A binder for this site on ribosome-binding factor A from Stutzerimonas stutzeri faced a mixed surface. Leucine, isoleucine and methionine lay among threonines and charged residues, spread over strands, loops and helices. Covering nonpolar groups like these is generally favorable, but burying a polar neighbor without giving it a partner carries a cost.

The target sequence was: MAKEFSRTQRIGDQMQRELALLIQREIKDPRLGLITITAVDVSRDLSHAKIFITIMGQDDDQEAIKGNLRILNDAAGFLRMQLGKSMKLRTVPQLHFNYDASIRRGVELSSLIERAVAEDRKHSDERGE

The starting binder, a nanobody numbered sequentially along its chain, was: QVQLVETGGGLVQAGGSLRLSCVASGGTFVILEMGWFRQAPGKERDFVAGINWGSGSTYYQDSVKGRFTISRDNAKNTVYLQMNSLKPEDTAVYYCKAIVGPGRGSRIAYTVWGRGTLVTVSS

This is the structural model for those sequences.
């Protein structure tokens, strides 16, 4: 229903803001990079949330990405508890941290478009001769 | 189309200071983070410093801690890098990076890079 969709979206938006602060202030692992939460996708029944992240300076390093995700997912229960206190929710979704691959896909799509344009121009030139 | 424009690069003697600026502009967007990378000739592009836009939290490469300070002006969509106690090994093209989205809780976030500004530190 539209009401539930709006509620999950509002909860997700608030979780995004609150988690950014909590991760910075509460996770003291020096191996954790600068985490940016790019999206929070809350299930309709509010039982689970997918937290999408990027890691400044480490997005090209697959081992670093795995390490950061492990740290965050290991801390998910603690972060969930802290989030419940800050948001004053009776039930907080379980947190599942995932890397946001769509950031890389956007760059790849732009490169694909540029190649297609170059191909079209090359094809046009050959016919025009 | 979001564009990032860096300014403030130049030639400076070792021990000197420079301040870099990077302005994000173009269309409707939300900044999620901004930061600085650098690339010395023949080397890979390396992270220098970053700032989370929402929280204001900062993060630094170890080699620049205590010498460089990242800051922001939310109203101007601008990030700054104050570089003090510069060393010849800081010589590089400095690139601004941002992660931006079209709105709150963005479904499609993407990376934008600036064109870079050259910093040369002479001994």
């Amino acid at each position: 229903m539209a009401k539930e969709f709006s509620r999950t979206q509002r909860i997700g938006d608030q979780m995004q803001r609150e988690l950014a602060l909590l991760i910075q202030r509460e996770i003291k692992d020096p191996r954790l990079g600068l985490i940016t939460i790019t999206a929070v996708d809350v299930s309709r029944d509010l039982s689970h949330a997918k937290i999408f992240i990027t890691i400044m300076g480490q997005d090209d390093d697959q081992e670093a990405i795995k390490g950061n995700l492990r740290i965050l997912n290991d801390a998910a229960g603690f972060l969930r508890m802290q989030l419940g206190k800050s948001m004053k929710l009776r039930t907080v979704p379980q947190l599942h941290f995932n890397y946001d691959a769509s950031i890389r896909r956007g760059v790849e799509l732009s490169s694909l478009i540029e190649r297609a344009v170059a191909e079209d121009r090359k094809h046009s030139d050959e016919r025009g001769e | 189309q979001v564009q990032l424009v860096e300014t403030g690069g130049g030639l400076v003697q070792a021990g000197g200071s420079l301040r870099l600026s990077c302005v994000a502009s173009g269309g409707t967007f939300v900044i999620l983070e901004m930061g600085w990378f650098r690339q010395a000739p023949g080397k890979e592009r390396d992270f220098v410093a970053g700032i989370n836009w929402g929280s204001g939290s900062t993060y630094y490469q170890d080699s620049v801690k205590g010498r460089f300070t990242i800051s922001r002006d939310n109203a101007k969509n601008t990030v700054y890098l104050q570089m003090n106690s510069l060393k010849p090994e800081d010589t590089a093209v400095y690139y601004c990076k941002a992660i931006v989205g079209p709105g709150r809780g963005s479904r499609i976030a993407y990376t934008v890079w600036g064109r870079g500004t050259l910093v040369t530190v002479s001994s």

All structures and binding outcomes here came from computational prediction, and none was measured.

In the starting model, the nanobody's CDR1 loop placed L32 against target T38, while binder E33 hydrogen-bonded to target T36 and touched M56. Framework residues F37 and F47 covered target M56 and G57. CDR2 reached target L21, Q24 and L34, and K97 in CDR3 formed a salt bridge with target D59. This design was the first lead.

In the first trial, M34→I in CDR1 appeared detrimental to predicted binding. The methionine had only grazed target M56, and the variant could not be placed on the target with confidence. This position usually points into a nanobody's core, so a branched replacement may have disturbed the support for the loop.

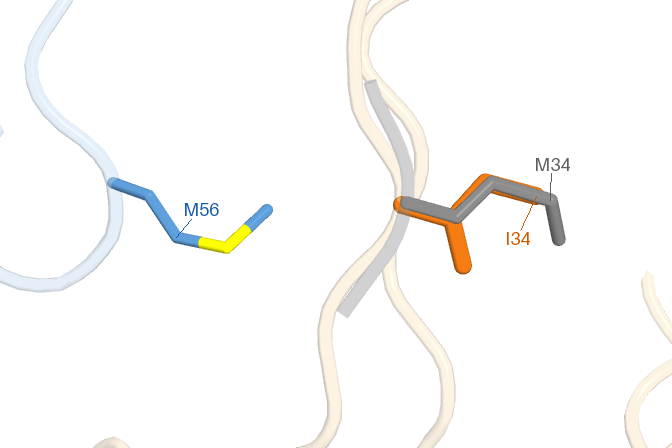
M34→I is overlaid on the earlier pose near target M56, with the old side chain gray, the new one orange and the target's residues blue. These views use one predicted model apiece and draw its polar contacts as dashes; the text counts only contacts that most of the models share.

Y110→W in CDR3 made the binder less sticky in the model. The tyrosine had lightly touched target I103. Tryptophan offered more nonpolar surface, but no reliable pose emerged, and so faint an original contact did little to explain why.

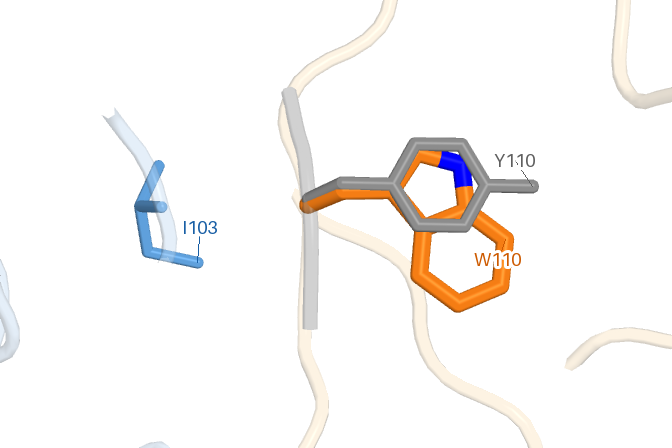
Y110→W is overlaid on the earlier pose beside target I103.

The binder carrying L32→S in CDR1 and S55→T in CDR2 was predicted to underperform the current lead. The leucine had rested on target T38 and the serine on target L21, and with both replaced the pose became uncertain. Losing the leucine's nonpolar bulk was a plausible cause, though the two effects could not be separated.

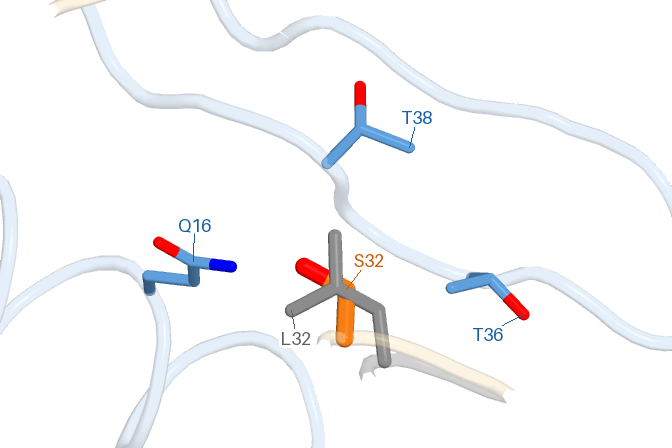
L32→S is shown with target Q16, T36 and T38.

I99→Q with G105→L, both in CDR3, appeared to weaken predicted binding. The isoleucine had skimmed target T38, T54 and I103, whereas the glycine had no steady contact. The variant lacked a trustworthy pose, which might have reflected either a polar amide at the interface or a less flexible loop.

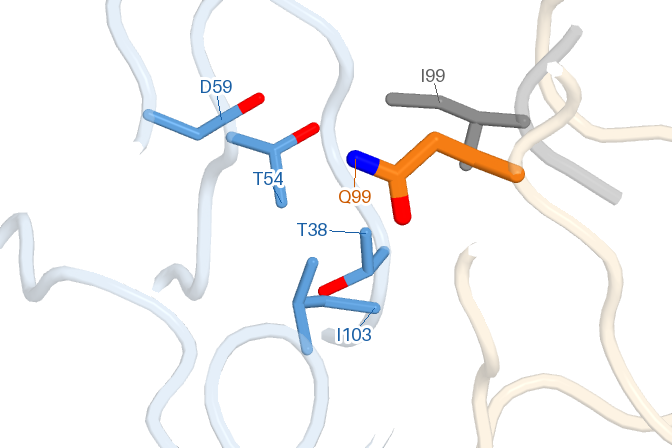
I99→Q is shown with target T38, T54, D59 and I103.

N52→I in CDR2 rendered the modelled binder much stickier. The asparagine had only brushed target L34, I35 and T36, but isoleucine settled against L34 and M56. Binder L32 also gained contact with target T36 and binder S57 with target L34, although binder E33 lost its packing against T36. A hydrocarbon side chain probably suited the leucine and methionine better than an amide did. This variant became the current lead.

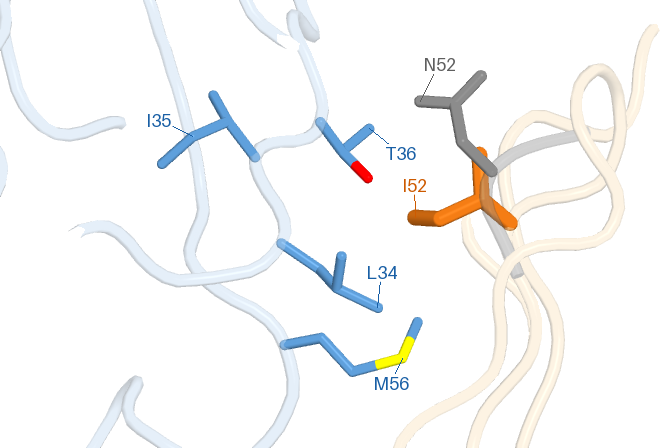
N52→I is shown with target L34, I35, T36 and M56.

With G50→A in CDR2, the binder fell far short of the current lead in predicted binding. The glycine had just reached target M56, while alanine made no steady contact and the nanobody took a different pose. There may have been no room here for even a methyl group.

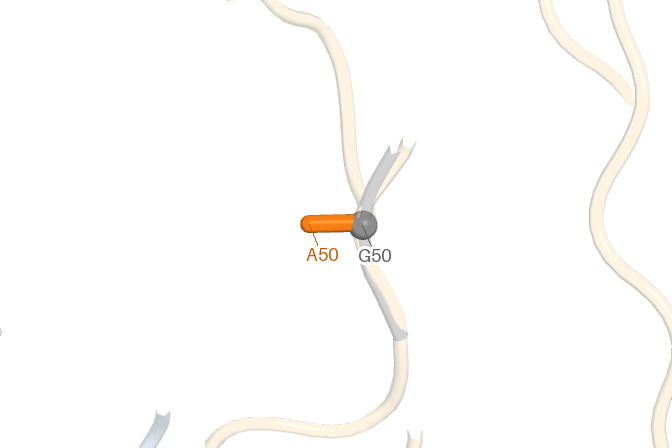
G50→A is shown with the old binder laid onto the new pose and no target residue close enough to draw.

S57→T in CDR2 appeared strongly detrimental to computed binding. The serine had lain against target L34, and its replacement left no dependable pose. Threonine kept the hydroxyl but added a branch, which perhaps crowded that contact.

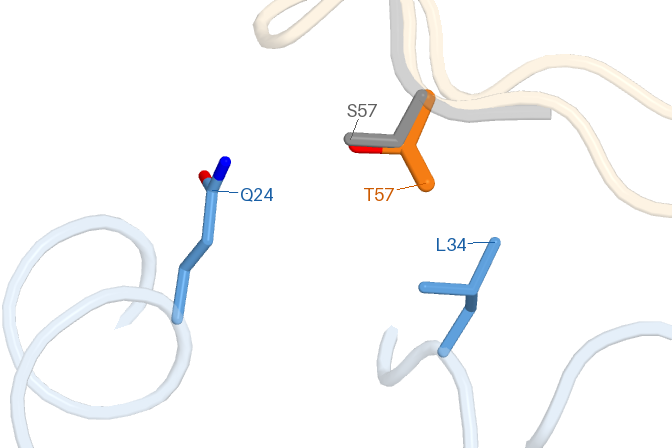
S57→T is overlaid on the earlier pose near target Q24 and L34.

Y59→I in CDR2 with P102→S in CDR3 left the binder less sticky in the prediction. The tyrosine had covered target M56 and G57, and isoleucine lay on L34 and M56 instead. Neither residue at binder position 102 made steady contact. Nonpolar packing therefore survived, and the setback could have come from losing either the broad aromatic ring or the proline's rigidity.

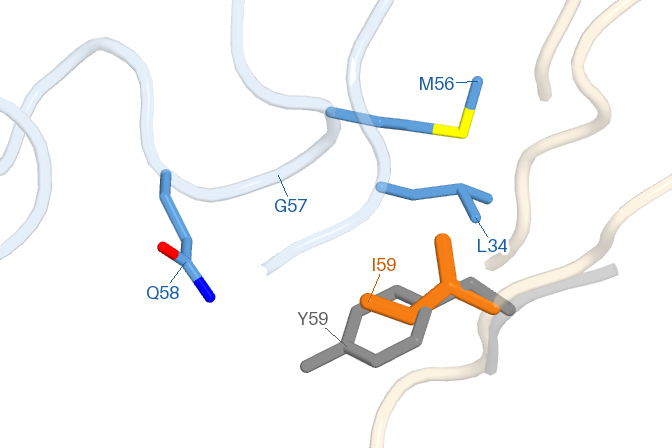
Y59→I is shown with target L34, M56, G57 and Q58.

The binder bearing F29→S in CDR1 and T111→G in CDR3 was predicted to trail the current lead badly, and its pose was unresolved. The phenylalanine had no steady target contact, while the threonine had leaned on target V107. Glycine removed that side chain, but the lost phenylalanine might also have supported CDR1.

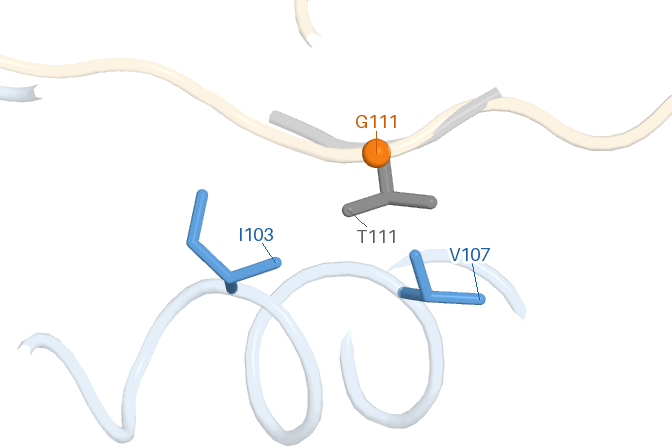
T111→G is overlaid on the earlier pose near target I103 and V107.

T111→Y alone appeared very harmful to predicted binding. A large ring replaced the compact threonine that had met target V107, and no convincing pose remained. Together with the previous trial, this suggested that the position needed a close fit.

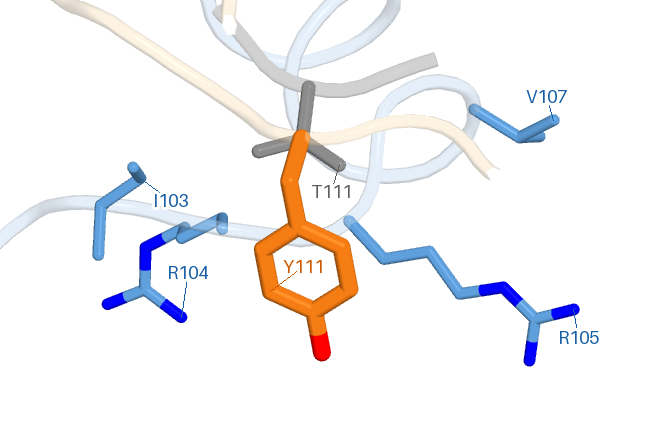
T111→Y is shown with target I103, R104, R105 and V107.

P102→F in CDR3 made the binder far less sticky in the model. The proline had no lasting target contact, so contacts did not explain why the variant lost a credible pose. Proline restricts the backbone and may have helped shape the loop.

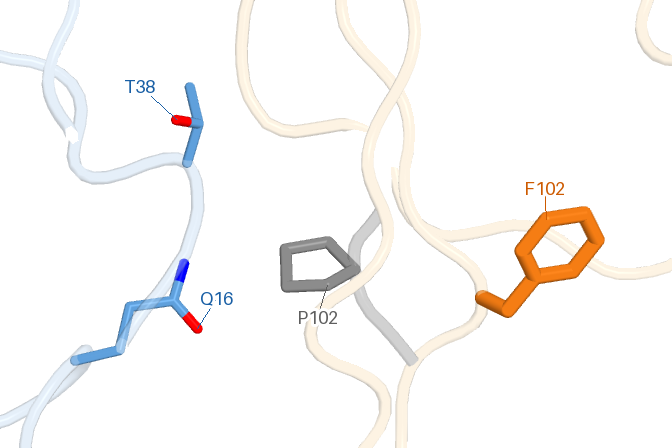
P102→F is overlaid on the earlier pose near target Q16 and T38.

The binder carrying E33→T in CDR1 was predicted to outperform the current lead by a wide margin. Glutamate had hydrogen-bonded to target T36 and touched M56. Threonine kept both interactions and added packing against target L34 and T36. As the pose shifted, binder F37 gained contact with target M56 and G57, and binder F47 with target L34. Binder I52 and Y59 left target M56, and binder S57 left target L34. Threonine likely supplied the hydrogen bond without pressing a charge into a largely nonpolar patch. This variant took over as the current lead.

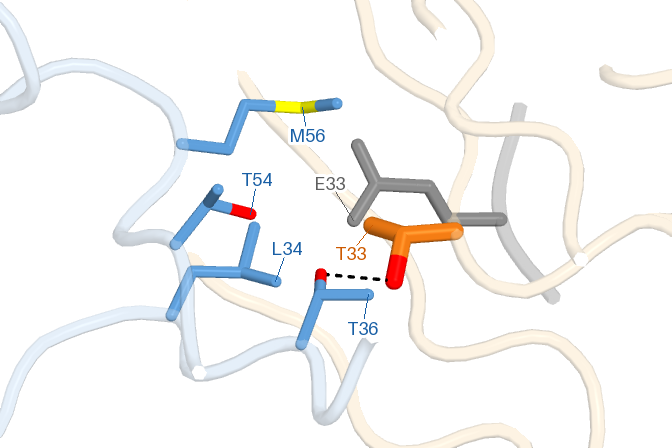
E33→T is shown with target L34, T36, T54 and M56.

I51→E in CDR2 appeared unfavorable for predicted binding. Both side chains made only glancing contact with target L34, so the interface offered no explanation. This position commonly faces the nanobody's interior, where a charge would be costly.

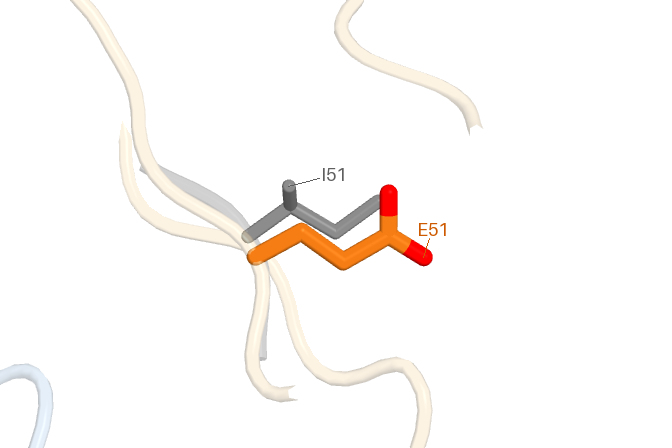
I51→E is shown with no target residue close enough to draw.

S55→K in CDR2 with T111→N in CDR3 reduced the binder's modelled stickiness. The serine had brushed target L21 and Q24, and lysine lay against L21. Asparagine kept the threonine's contact, which was by now with target I103. The pose shifted, and binder R107 gained a hydrogen bond to the backbone of target V40 while binder F47 left target L34. Either new polar side chain may have been a poor match for its nonpolar partner.

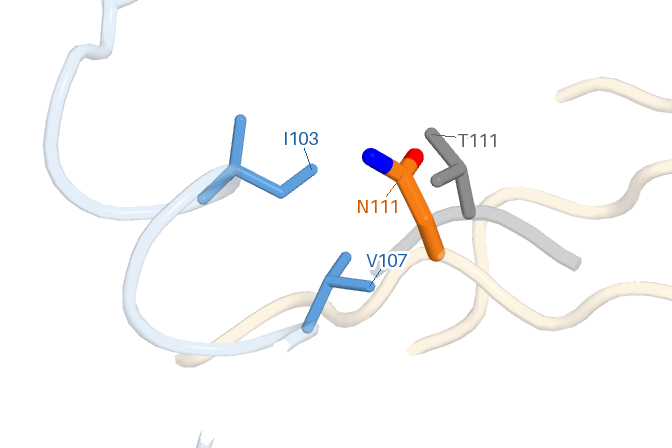
T111→N is shown with target I103 and V107.

The binder with Y59→W in CDR2 and G101→A in CDR3 surpassed the current lead in predicted binding. The tyrosine had hydrogen-bonded to target Q24 and contacted Q24, G33 and L34, whereas tryptophan kept only L34. Binder F47 lost target L34, binder I52 lost target Q24, and position 101 made no steady contact before or after. The contacts thus did not account for the gain. The larger ring might have covered the leucine better, or alanine might have steadied CDR3. Both mutations were carried forward.

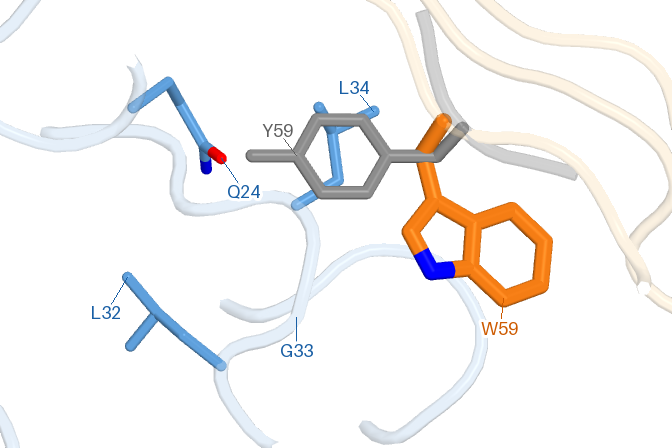
Y59→W is shown with target Q24, L32, G33 and L34.

T33→E, which restored the original CDR1 residue, appeared detrimental to computed binding. Glutamate kept the hydrogen bond to target T36 and the contact with M56 but lost the packing against T36. In the shifted pose, binder F37 left target M56 and G57, and binder S55 left target L21. Binder S57 gained target L34, and binder R107 reached target D13 and Q16, evidently without making up the difference. The reversal supported the preference for threonine, which was retained.

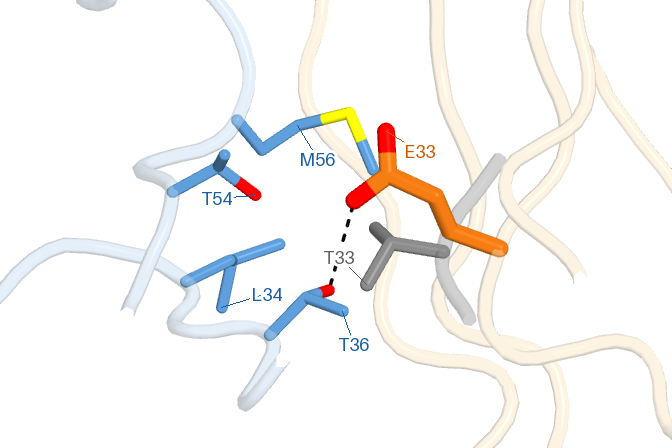
T33→E is shown with target L34, T36, T54 and M56.

The best design overall combined E33→T, N52→I, Y59→W and G101→A. It had a confidently modelled interface and was predicted to bind far better than the start.

Its sequence was: QVQLVETGGGLVQAGGSLRLSCVASGGTFVILTMGWFRQAPGKERDFVAGIIWGSGSTWYQDSVKGRFTISRDNAKNTVYLQMNSLKPEDTAVYYCKAIVAPGRGSRIAYTVWGRGTLVTVSS

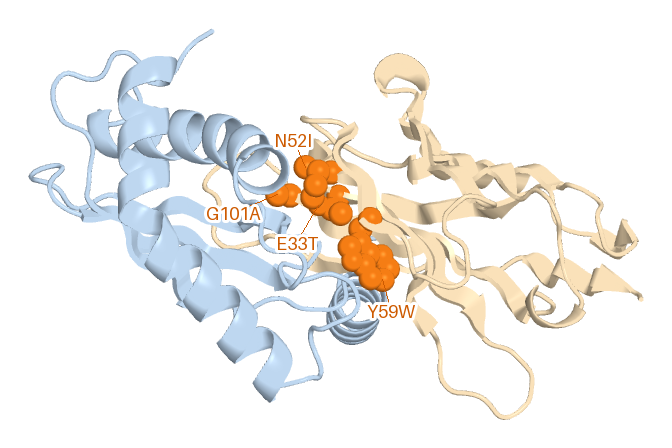
The final complex is shown with the target pale blue, the binder pale orange and the side chains that differ from the start as orange spheres.

The predictions favored a binder that covered target L34 and M56 with nonpolar groups while hydrogen-bonding to T36. The clearest preferences were a small, neutral threonine at binder position 33 and a hydrophobic isoleucine at 52. Tryptophan at 59 also lay on target L34, though its benefit was seen only alongside alanine at 101. Binder F37 and F47 covered target M56 and G57, binder L32 and I99 met target T36, and binder K97 ended up against target M56.

Around that center, the predictions favored keeping binder positions 50 and 57 small and retaining P102 and T111. Binder T111 rested on target I103 and formed backbone hydrogen bonds with target R104 and G106, while binder R107 made a salt bridge to target D41. The changes to avoid were glutamate at binder positions 33 or 51, branching at 34 or 57, a methyl at 50, and larger aromatic side chains at 102, 110 or 111.